# Mutating a minibinder against the SelB winged-helix domain protein

The target is the elongation factor SelB fourth winged-helix domain-containing protein from Enterococcus hirae.

Target sequence: MIQLLKKFNVIKEQQKRLSVYDFQVQFNSYQQVAKQKIERYLKNSGYMPIKKEELALLDKNAEEVLEALDATSAVFLTHEYVLSGKIYQQAIQQIRTYIKKNKKMTLADFLDMTNSSRKASMLILESIDKLGITKRVENYRILEKQEGD

Starting minibinder: NDLEEAERAAQAFENAKEEVIAMGDRAEAEIGDDEELQAELHKIHHPLVRPLLRMQERVQRLFRRAERRLRQ

In silico complex, binder last:
Amino acid sequence: MIQLLKKFNVIKEQQKRLSVYDFQVQFNSYQQVAKQKIERYLKNSGYMPIKKEELALLDKNAEEVLEALDATSAVFLTHEYVLSGKIYQQAIQQIRTYIKKNKKMTLADFLDMTNSSRKASMLILESIDKLGITKRVENYRILEKQEGD
Amino acid sequence: NDLEEAERAAQAFENAKEEVIAMGDRAEAEIGDDEELQAELHKIHHPLVRPLLRMQERVQRLFRRAERRLRQ
């Protein structure tokens, strides 16, 4: 009897832990909807960063979810402007490829590459500079020196 | 008065926000994961969300004005 009750309690605790794990890992169903709305909105905005306050208006749960999104979903270029995480990685890859081929990249080169605005391009490039991937030299950028390259 | 104007603007903002969210929810339910239709929805949704942001900013301005009057 006691051993059977102990075994039953272990099973119940595992089921309870699985419920908590699902809530912590995947957002609840309402939060998952808000996450999908934010991700789609950012994706379809392309290289145009979106104000945090604008994203918060997409869903009842958008504000609480937005700050918890990982970098693959959303990147805060500043405290105010957000870009799709996938678009951000795409930008980094395009910049690396361009500079490896051409040695340097100007703002005009990036504008042509992304078909974006000047403001959007500056926000993105300044964020990437802060990661240490690129370095601004006067009116152009180069790849930052990496240890063990 | 200034406080009443600010409160009316806040209620109008909340009503408009609820309508835009409800429209988005209905559209998401019909479209699902269709990427082309999601891109078309964005062309409709984005112009509706931007006026909401302007309404929110106006509400904030009206409450600041009302607050200044109360301090006098």
């Amino acid at each position: 009897m006691i051993q059977l009750l102990k075994k039953f309690n272990v099973i119940k605790e595992q089921q309870k832990r699985l419920s908590v794990y699902d809530f912590q890992v995947q957002f609840n169903s309402y939060q998952q909807v808000a996450k999908q709305k934010i991700e789609r909105y950012l994706k379809n905005s392309g290289y145009m960063p979106i104000k945090k306050e604008e994203l918060a208006l997409l869903d009842k749960n958008a504000e609480e979810v937005l700050e918890a999104l990982d970098a693959t979903s959303a990147v805060f270029l500043t405290h105010e402007y957000v870009l799709s995480g996938k678009i951000y990685q795409q930008a980094i890859q395009q910049i690396r490829t361009y500079i490896k081929k051409n040695k340097k990249m100007t703002l005009a080169d990036f504008l042509d590459m992304t078909n974006s605005s000047r403001k959007a391009s500056m926000l993105i490039l300044e964020s990437i500079d802060k990661l240490g991937i690129t370095k601004r030299v006067e009116n152009y950028r180069i790849l930052e020196k990496q240890e063990g390259d | 008065n200034d406080l009443e104007e600010a409160e009316r603007a806040a209620q109008a903002f909340e009503n408009a926000k609820e309508e835009v969210i409800a429209m988005g929810d209905r559209a998401e339910a019909e479209i699902g994961d269709d990427e082309e239709l999601q891109a078309e929805l964005h062309k409709i949704h984005h112009p509706l969300v931007r006026p909401l942001l302007r309404m929110q900013e106006r509400v904030q301005r009206l409450f600041r004005r009302a607050e200044r009057r109360l301090r006098q």

Every structure and every effect on binding described here comes from computation, and none from experiment.

## Step 1: D33A and L52Q

The binder mutations D33A and L52Q together score far below the starting design, which is the first parent. In the parent, loop residue D33 forms a salt bridge with target R40, while L52 on helix 2 only grazes target L57. The variant cannot be placed reliably on the target. Alanine removes a charge and glutamine makes a hydrophobic position polar, so either could be responsible.

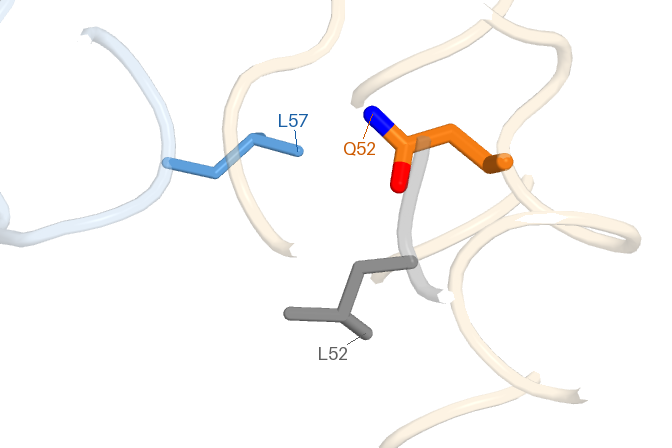
L52Q is shown near target L57 with the variant overlaid on the parent's pose, the old side chain gray, the new one orange and target residues blue. Throughout, dashed lines are the polar contacts of just the one model drawn; only those that persist from model to model count as bonds in the text.

## Step 2: A39G

Predicted affinity decreases with A39G. This helix 2 position makes only marginal contact with target N44, before and after, so the contacts do not explain the loss. Glycine's flexibility may make the helix less stable.

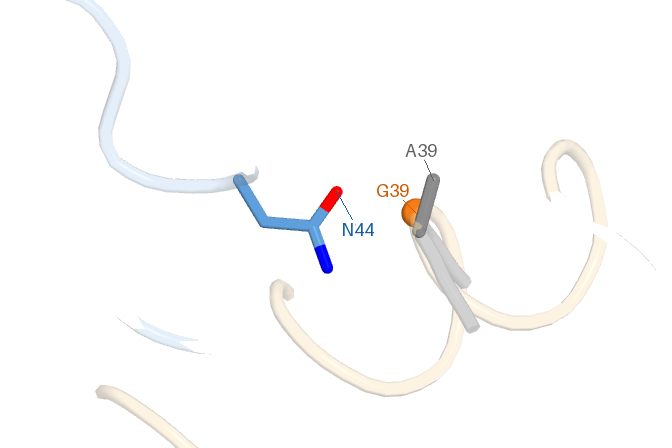
A39G is shown with target N44.

## Step 3: V49P

V49P is predicted to be severely damaging. The parent's valine, on helix 2, rests against target E54 and L58, whereas the variant has no dependable binding position. Proline lacks the amide hydrogen needed for helical hydrogen bonding, and it may distort a stretch that meets the target directly.

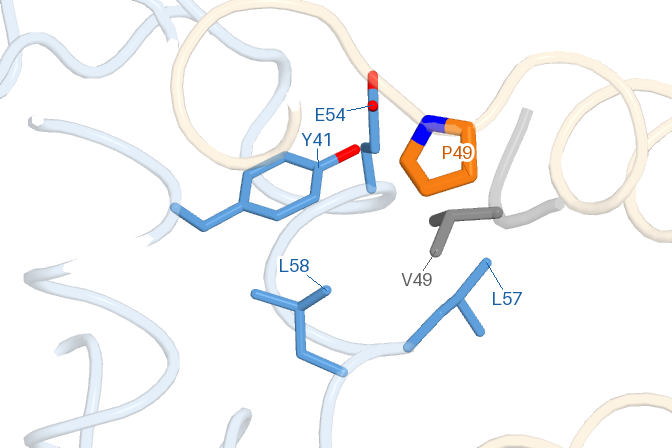
V49P, overlaid on the parent's pose, is shown with target Y41, E54, L57 and L58.

## Step 4: E35Q and H45Y

With E35Q and H45Y, both on helix 2, the design ranks lower. Binder E35 forms a salt bridge with target K43, which the neutral glutamine scarcely reaches. Binder H45 only brushes target Y41 and L58, while the larger tyrosine lies against Y41. The added aromatic contact may not repay the lost charge pair, although the two effects are not separated.

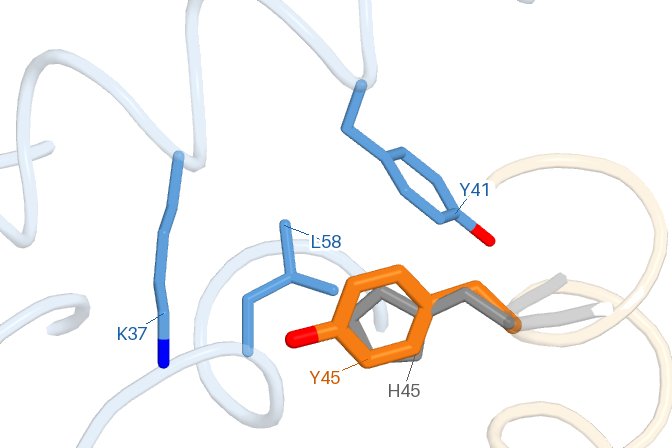
H45Y is shown with target K37, Y41 and L58.

## Step 5: F13Y and L53R

Computed binding goes down when F13Y is combined with L53R. In the parent, F13 on helix 1 and L53 on helix 2 both lie against target L57, and neither replacement keeps that contact. The tyrosine has no consistent partner. The arginine still touches target E53 and adds a salt bridge to it, but also approaches the positive target K51.

Elsewhere, binder I21 shifts from target L58 to L57, binder H45 settles against target Y41 and L58, and binder H46 loses its hydrogen bond to Y41. A plausible reading is that more polar side chains cover target L57 less well.

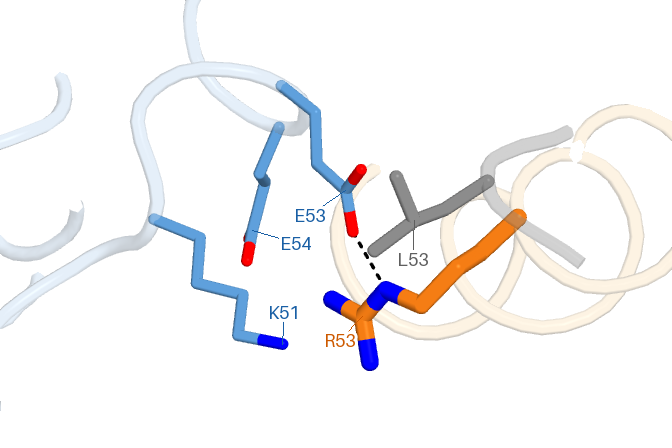
L53R is shown with target K51, E53 and E54, with the parent overlaid on the new pose.

## Step 6: D33G and H45D

The pair D33G and H45D ranks far lower and leaves the binder's placement uncertain. Glycine cannot make the loop's salt bridge with target R40. Aspartate puts a charge where histidine skimmed target Y41 and L58, a largely nonpolar surface that may accommodate it poorly.

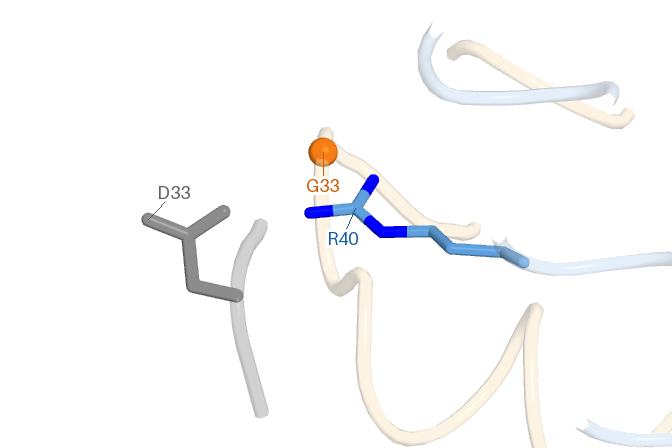
D33G, overlaid on the parent's pose, is shown with target R40.

## Step 7: E35K and L53K

Predicted affinity decreases sharply with E35K and L53K, and no reliable complex emerges. The first mutation reverses the charge that paired with target K43, probably turning attraction into repulsion. The second puts a charged side chain in place of the leucine that lay against target E53 and L57.

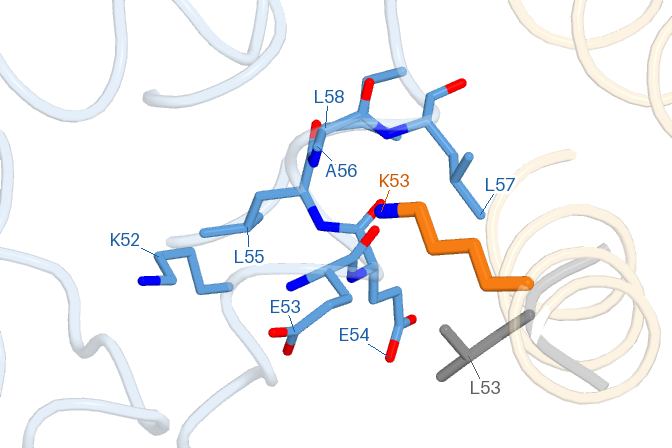
L53K, overlaid on the parent's pose, is shown with target residues K52 through L58.

## Step 8: L53R and Q56Y

L53R paired with Q56Y scores far below the parent. Binder L53 is again lost from target E53 and L57, and a bulky ring replaces Q56, a helix 2 residue that had only slight contact with the same pair. No convincing binding position remains. L53R kept a defined interface in step 5, so its partner mutation appears to matter.

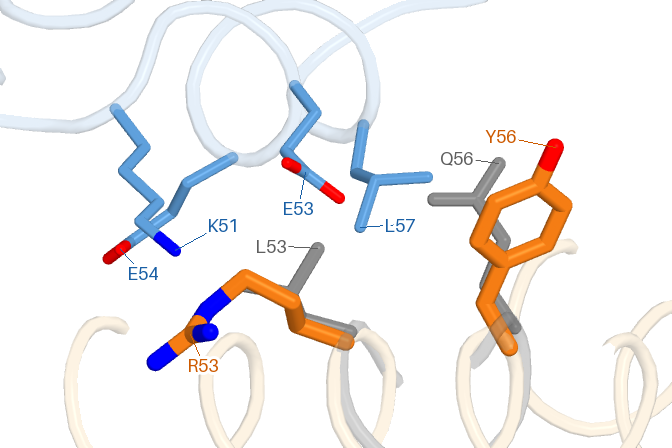
L53R and Q56Y are shown with target K51, E53, E54 and L57.

## Step 9: L52M

On its own, L52M is predicted to be highly damaging. Methionine is also hydrophobic, yet the variant cannot be placed with confidence. The leucine's faint contact with target L57 hardly explains this. Its branched shape may instead help hold the binder's helices in position.

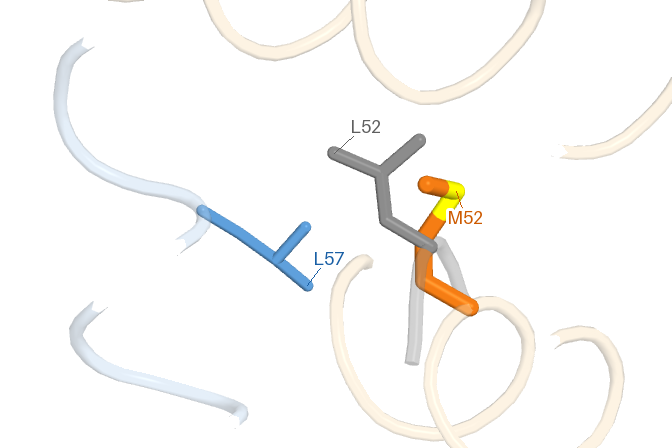
L52M is shown with target L57.

## Step 10: D33Q and H42N

Computed binding goes down steeply with D33Q and H42N, and the binding position becomes uncertain. Glutamine removes the charge that paired with target R40. On helix 2, the smaller asparagine replaces a histidine ring that sat against target Y41 and N44. Either loss could contribute.

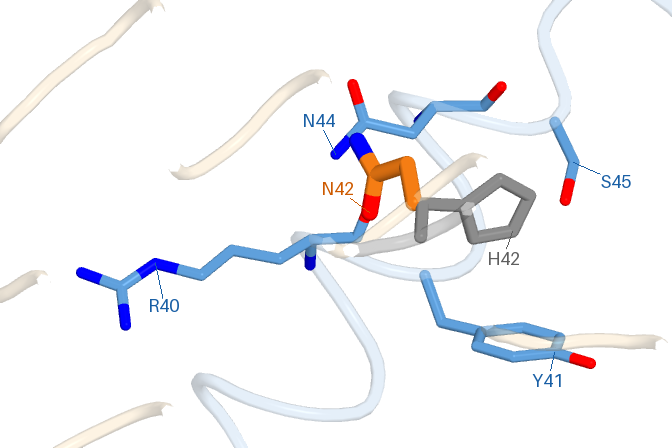
H42N, overlaid on the parent's pose, is shown with target R40, Y41, N44 and S45.

## Step 11: K17R

Predicted affinity increases with K17R. The lysine on helix 1 simply rests against target L57. Arginine keeps that contact and adds hydrogen bonds to the backbone of target A56, L57 and D59, where a helix gives way to a loop. Helix ends expose carbonyl oxygens, and arginine's guanidinium group can donate to several at once, which probably explains the gain. This variant becomes the parent.

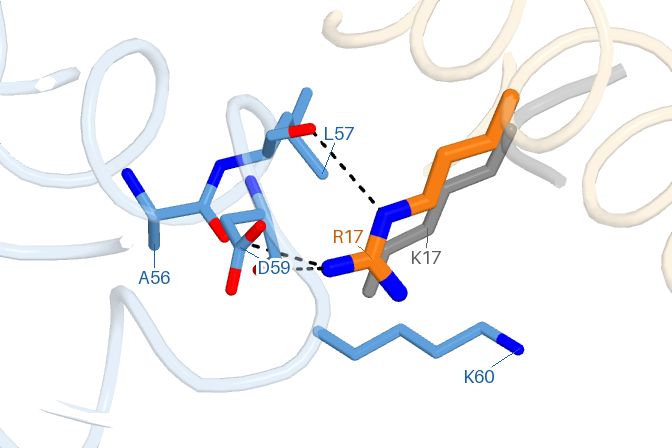
K17R is shown with target A56, L57, D59 and K60.

## Step 12: D25V and A39E

D25V with A39E ranks far below the new parent and yields no trustworthy pose. Valine cannot replace the salt bridge between D25, on helix 1, and target K37. Glutamate adds bulk and charge where alanine only grazed target N44. The blame cannot be divided between them.

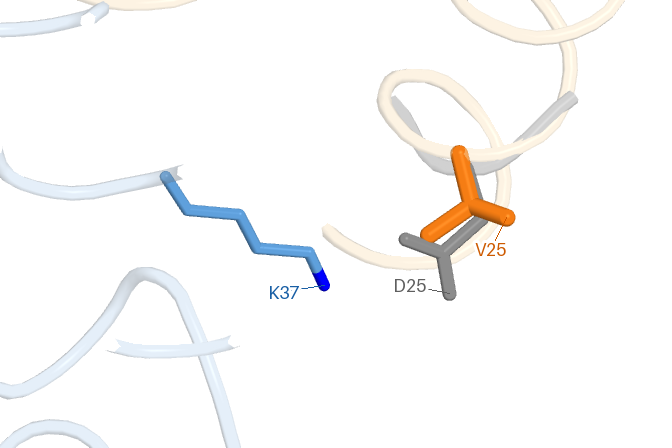
D25V, overlaid on the parent's pose, is shown with target K37.

## Step 13: R17W and H45N

Predicted affinity decreases greatly with R17W and H45N, and the binder no longer has a well-defined placement. Tryptophan offers a large nonpolar face but cannot reproduce arginine's hydrogen bonding to the backbone of target A56, L57 and D59. Asparagine alters a position only lightly engaged with target Y41 and L58. Position 17 is the likelier cause, though it is not isolated here.

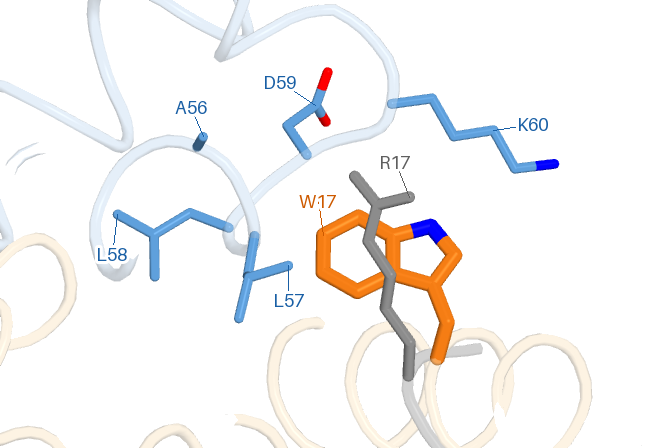
R17W, overlaid on the parent's pose, is shown with target A56, L57, L58, D59 and K60.

## Step 14: R17P

R17P alone scores far below the parent, with no reliable pose. Proline has neither arginine's hydrogen bond donors nor its long reach across target L57, and it may also kink helix 1.

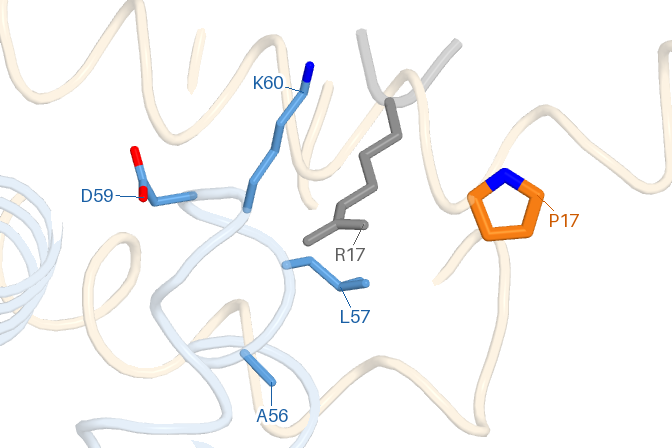
R17P, overlaid on the parent's pose, is shown with target A56, L57, D59 and K60.

## Step 15: G24I and E57R

The combination of G24I and E57R is predicted to be advantageous. Binder E57, on helix 2, sits near the like-charged target E53. Arginine turns that pairing into a salt bridge, although it also comes close to the positive target K51. Binder V49 meanwhile shifts from target L58 to L57.

Position 24 has no lasting target contact as either glycine or isoleucine, but replacing glycine may steady helix 1. The charge reversal is the more visible explanation, though neither mutation is tested alone. Both are carried forward in the new parent.

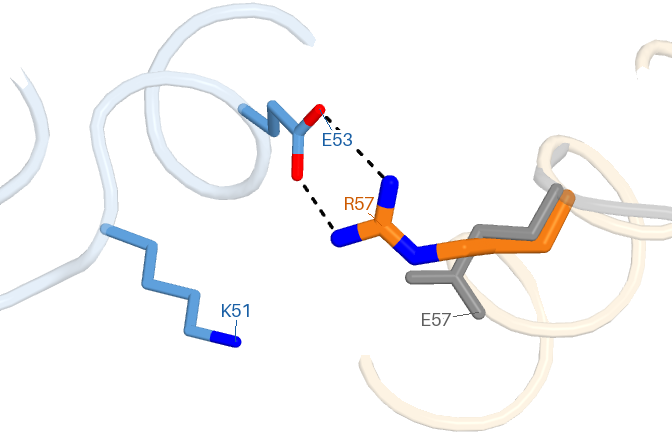
E57R is shown with target K51 and E53, with the parent overlaid on the new pose.

## Step 16: E28D and L52M

Computed binding goes down sharply with E28D and L52M. On helix 1, the shorter aspartate keeps the salt bridge to target R40 and also touches target K37. Methionine, like leucine, only skims target L57.

The losses lie elsewhere. Binder F13 leaves target L57, binder R17 loses its hydrogen bonds to the backbone of target A56 and L57, and binder D25 nears the like-charged target D59. Binder H45 gains a hydrogen bond to target Y41 and contact with L58, evidently without compensating. Given step 9, L52M may account for much of the damage.

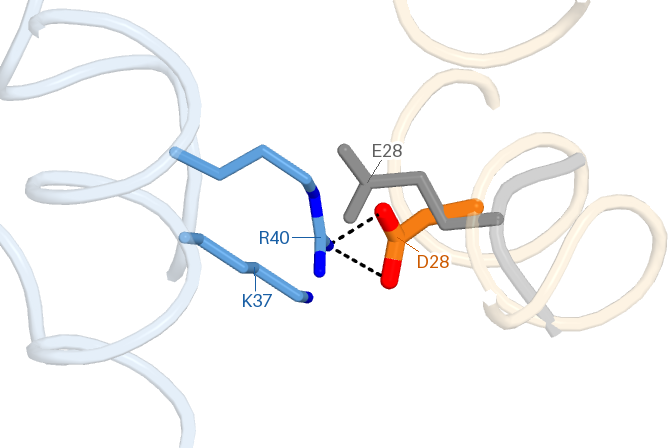
E28D is shown with target K37 and R40, with the parent overlaid on the new pose.

## Step 17: L52A

The L52A variant ranks far lower and cannot be positioned reliably. Little direct contact with target L57 is at stake. With glutamine, methionine and alanine all appearing in much poorer designs, a structural role for binder L52 is a reasonable inference.

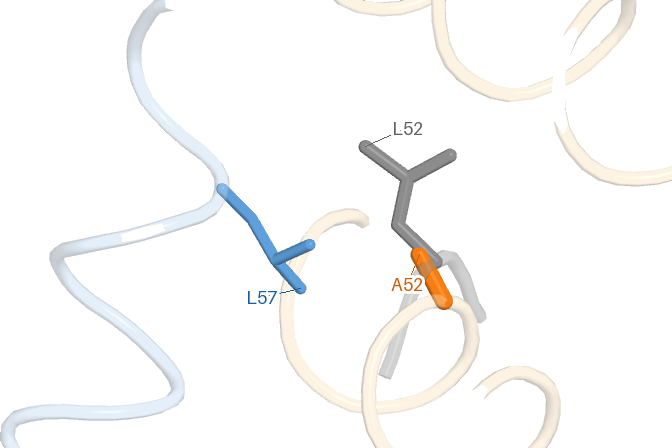
L52A is shown with target L57.

## Step 18: E67A

Predicted affinity decreases with E67A. Neither side chain at this position, far along helix 2, makes a persistent contact with the target. Binder R17 loses its hydrogen bond to the backbone of target L57, but the contacts do not reveal how the two changes are linked.

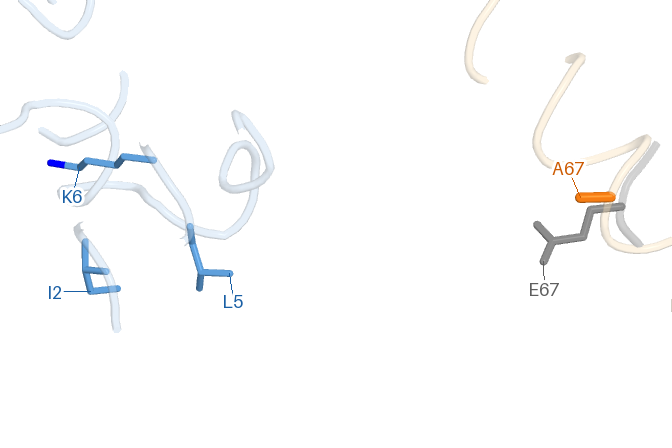
E67A is shown with target I2, L5 and K6.

## Step 19: H46A and P51G

H46A with P51G scores above the parent. Binder H46 forms hydrogen bonds with target Y41 and E54, which alanine scarcely touches. Position 51, also on helix 2, has no stable target contact before or after.

The surrounding interface rearranges. Binder V49 gains contact with target Y41 and L58, and binder R50 settles against target E54. In exchange, binder R17 and I21 lose their contacts with target D59, and the salt bridge from binder D33 to target R40 disappears. A smaller residue at 46, the removal of a helix proline, or both may let helix 2 fit more snugly. Both mutations are kept.

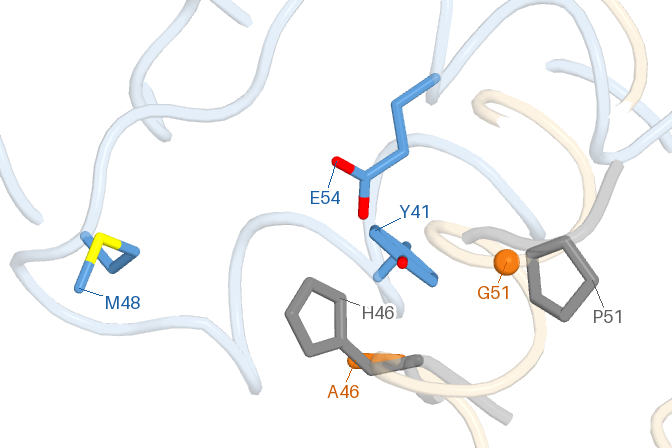
H46A and P51G are shown with target Y41, M48 and E54.

## The final design

The best design carries K17R, G24I, H46A, P51G and E57R. It ranks far higher than the starting design, and its interface is predicted with confidence.

Final sequence: NDLEEAERAAQAFENAREEVIAMIDRAEAEIGDDEELQAELHKIHAPLVRGLLRMQRRVQRLFRRAERRLRQ

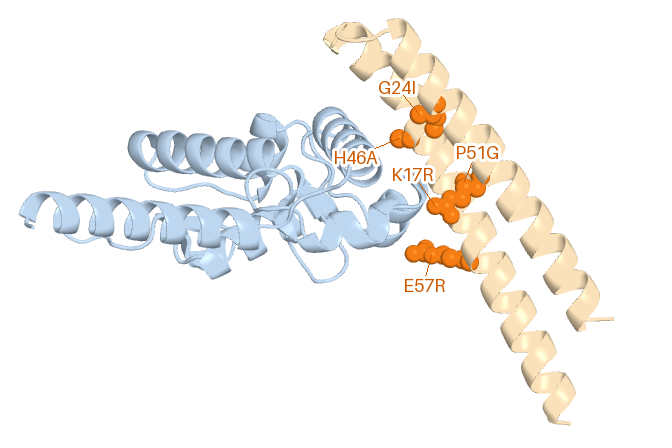
The whole final complex is shown with the target pale blue, the binder pale orange and the side chains that differ from the start as orange spheres.

## What this target wants from a binder

The predictions favor hydrophobic cover for target L57, L58 and Y41, supplied by binder F13, I21, V49 and L53. Binder H42 adds a ring against target Y41 and N44 and a hydrogen bond to S45, while binder Q38 and R50 rest against target R40 and E54, respectively. Arginine is preferred at binder position 17, where it can hydrogen-bond to the target backbone at A56 and L57.

Around this core, the favored designs match the target's charges. Acidic binder residues 25, 28 and 35 face target K37, R40 and K43, and arginine at binder position 57 faces target E53. Some polar contacts appear dispensable: the best design does without the hydrogen bonds of binder H46 and the salt bridge of binder D33, although it retains that aspartate.

The predictions disfavor proline at binder positions 17 and 49, glycine at 39 and alanine at 67. Designs that put a positive charge at 53 or remove the acid at 25, 33 or 35 also rank lower, though always with a second mutation present. Leucine is favored at binder position 52 over every replacement tried, even though it hardly meets the target.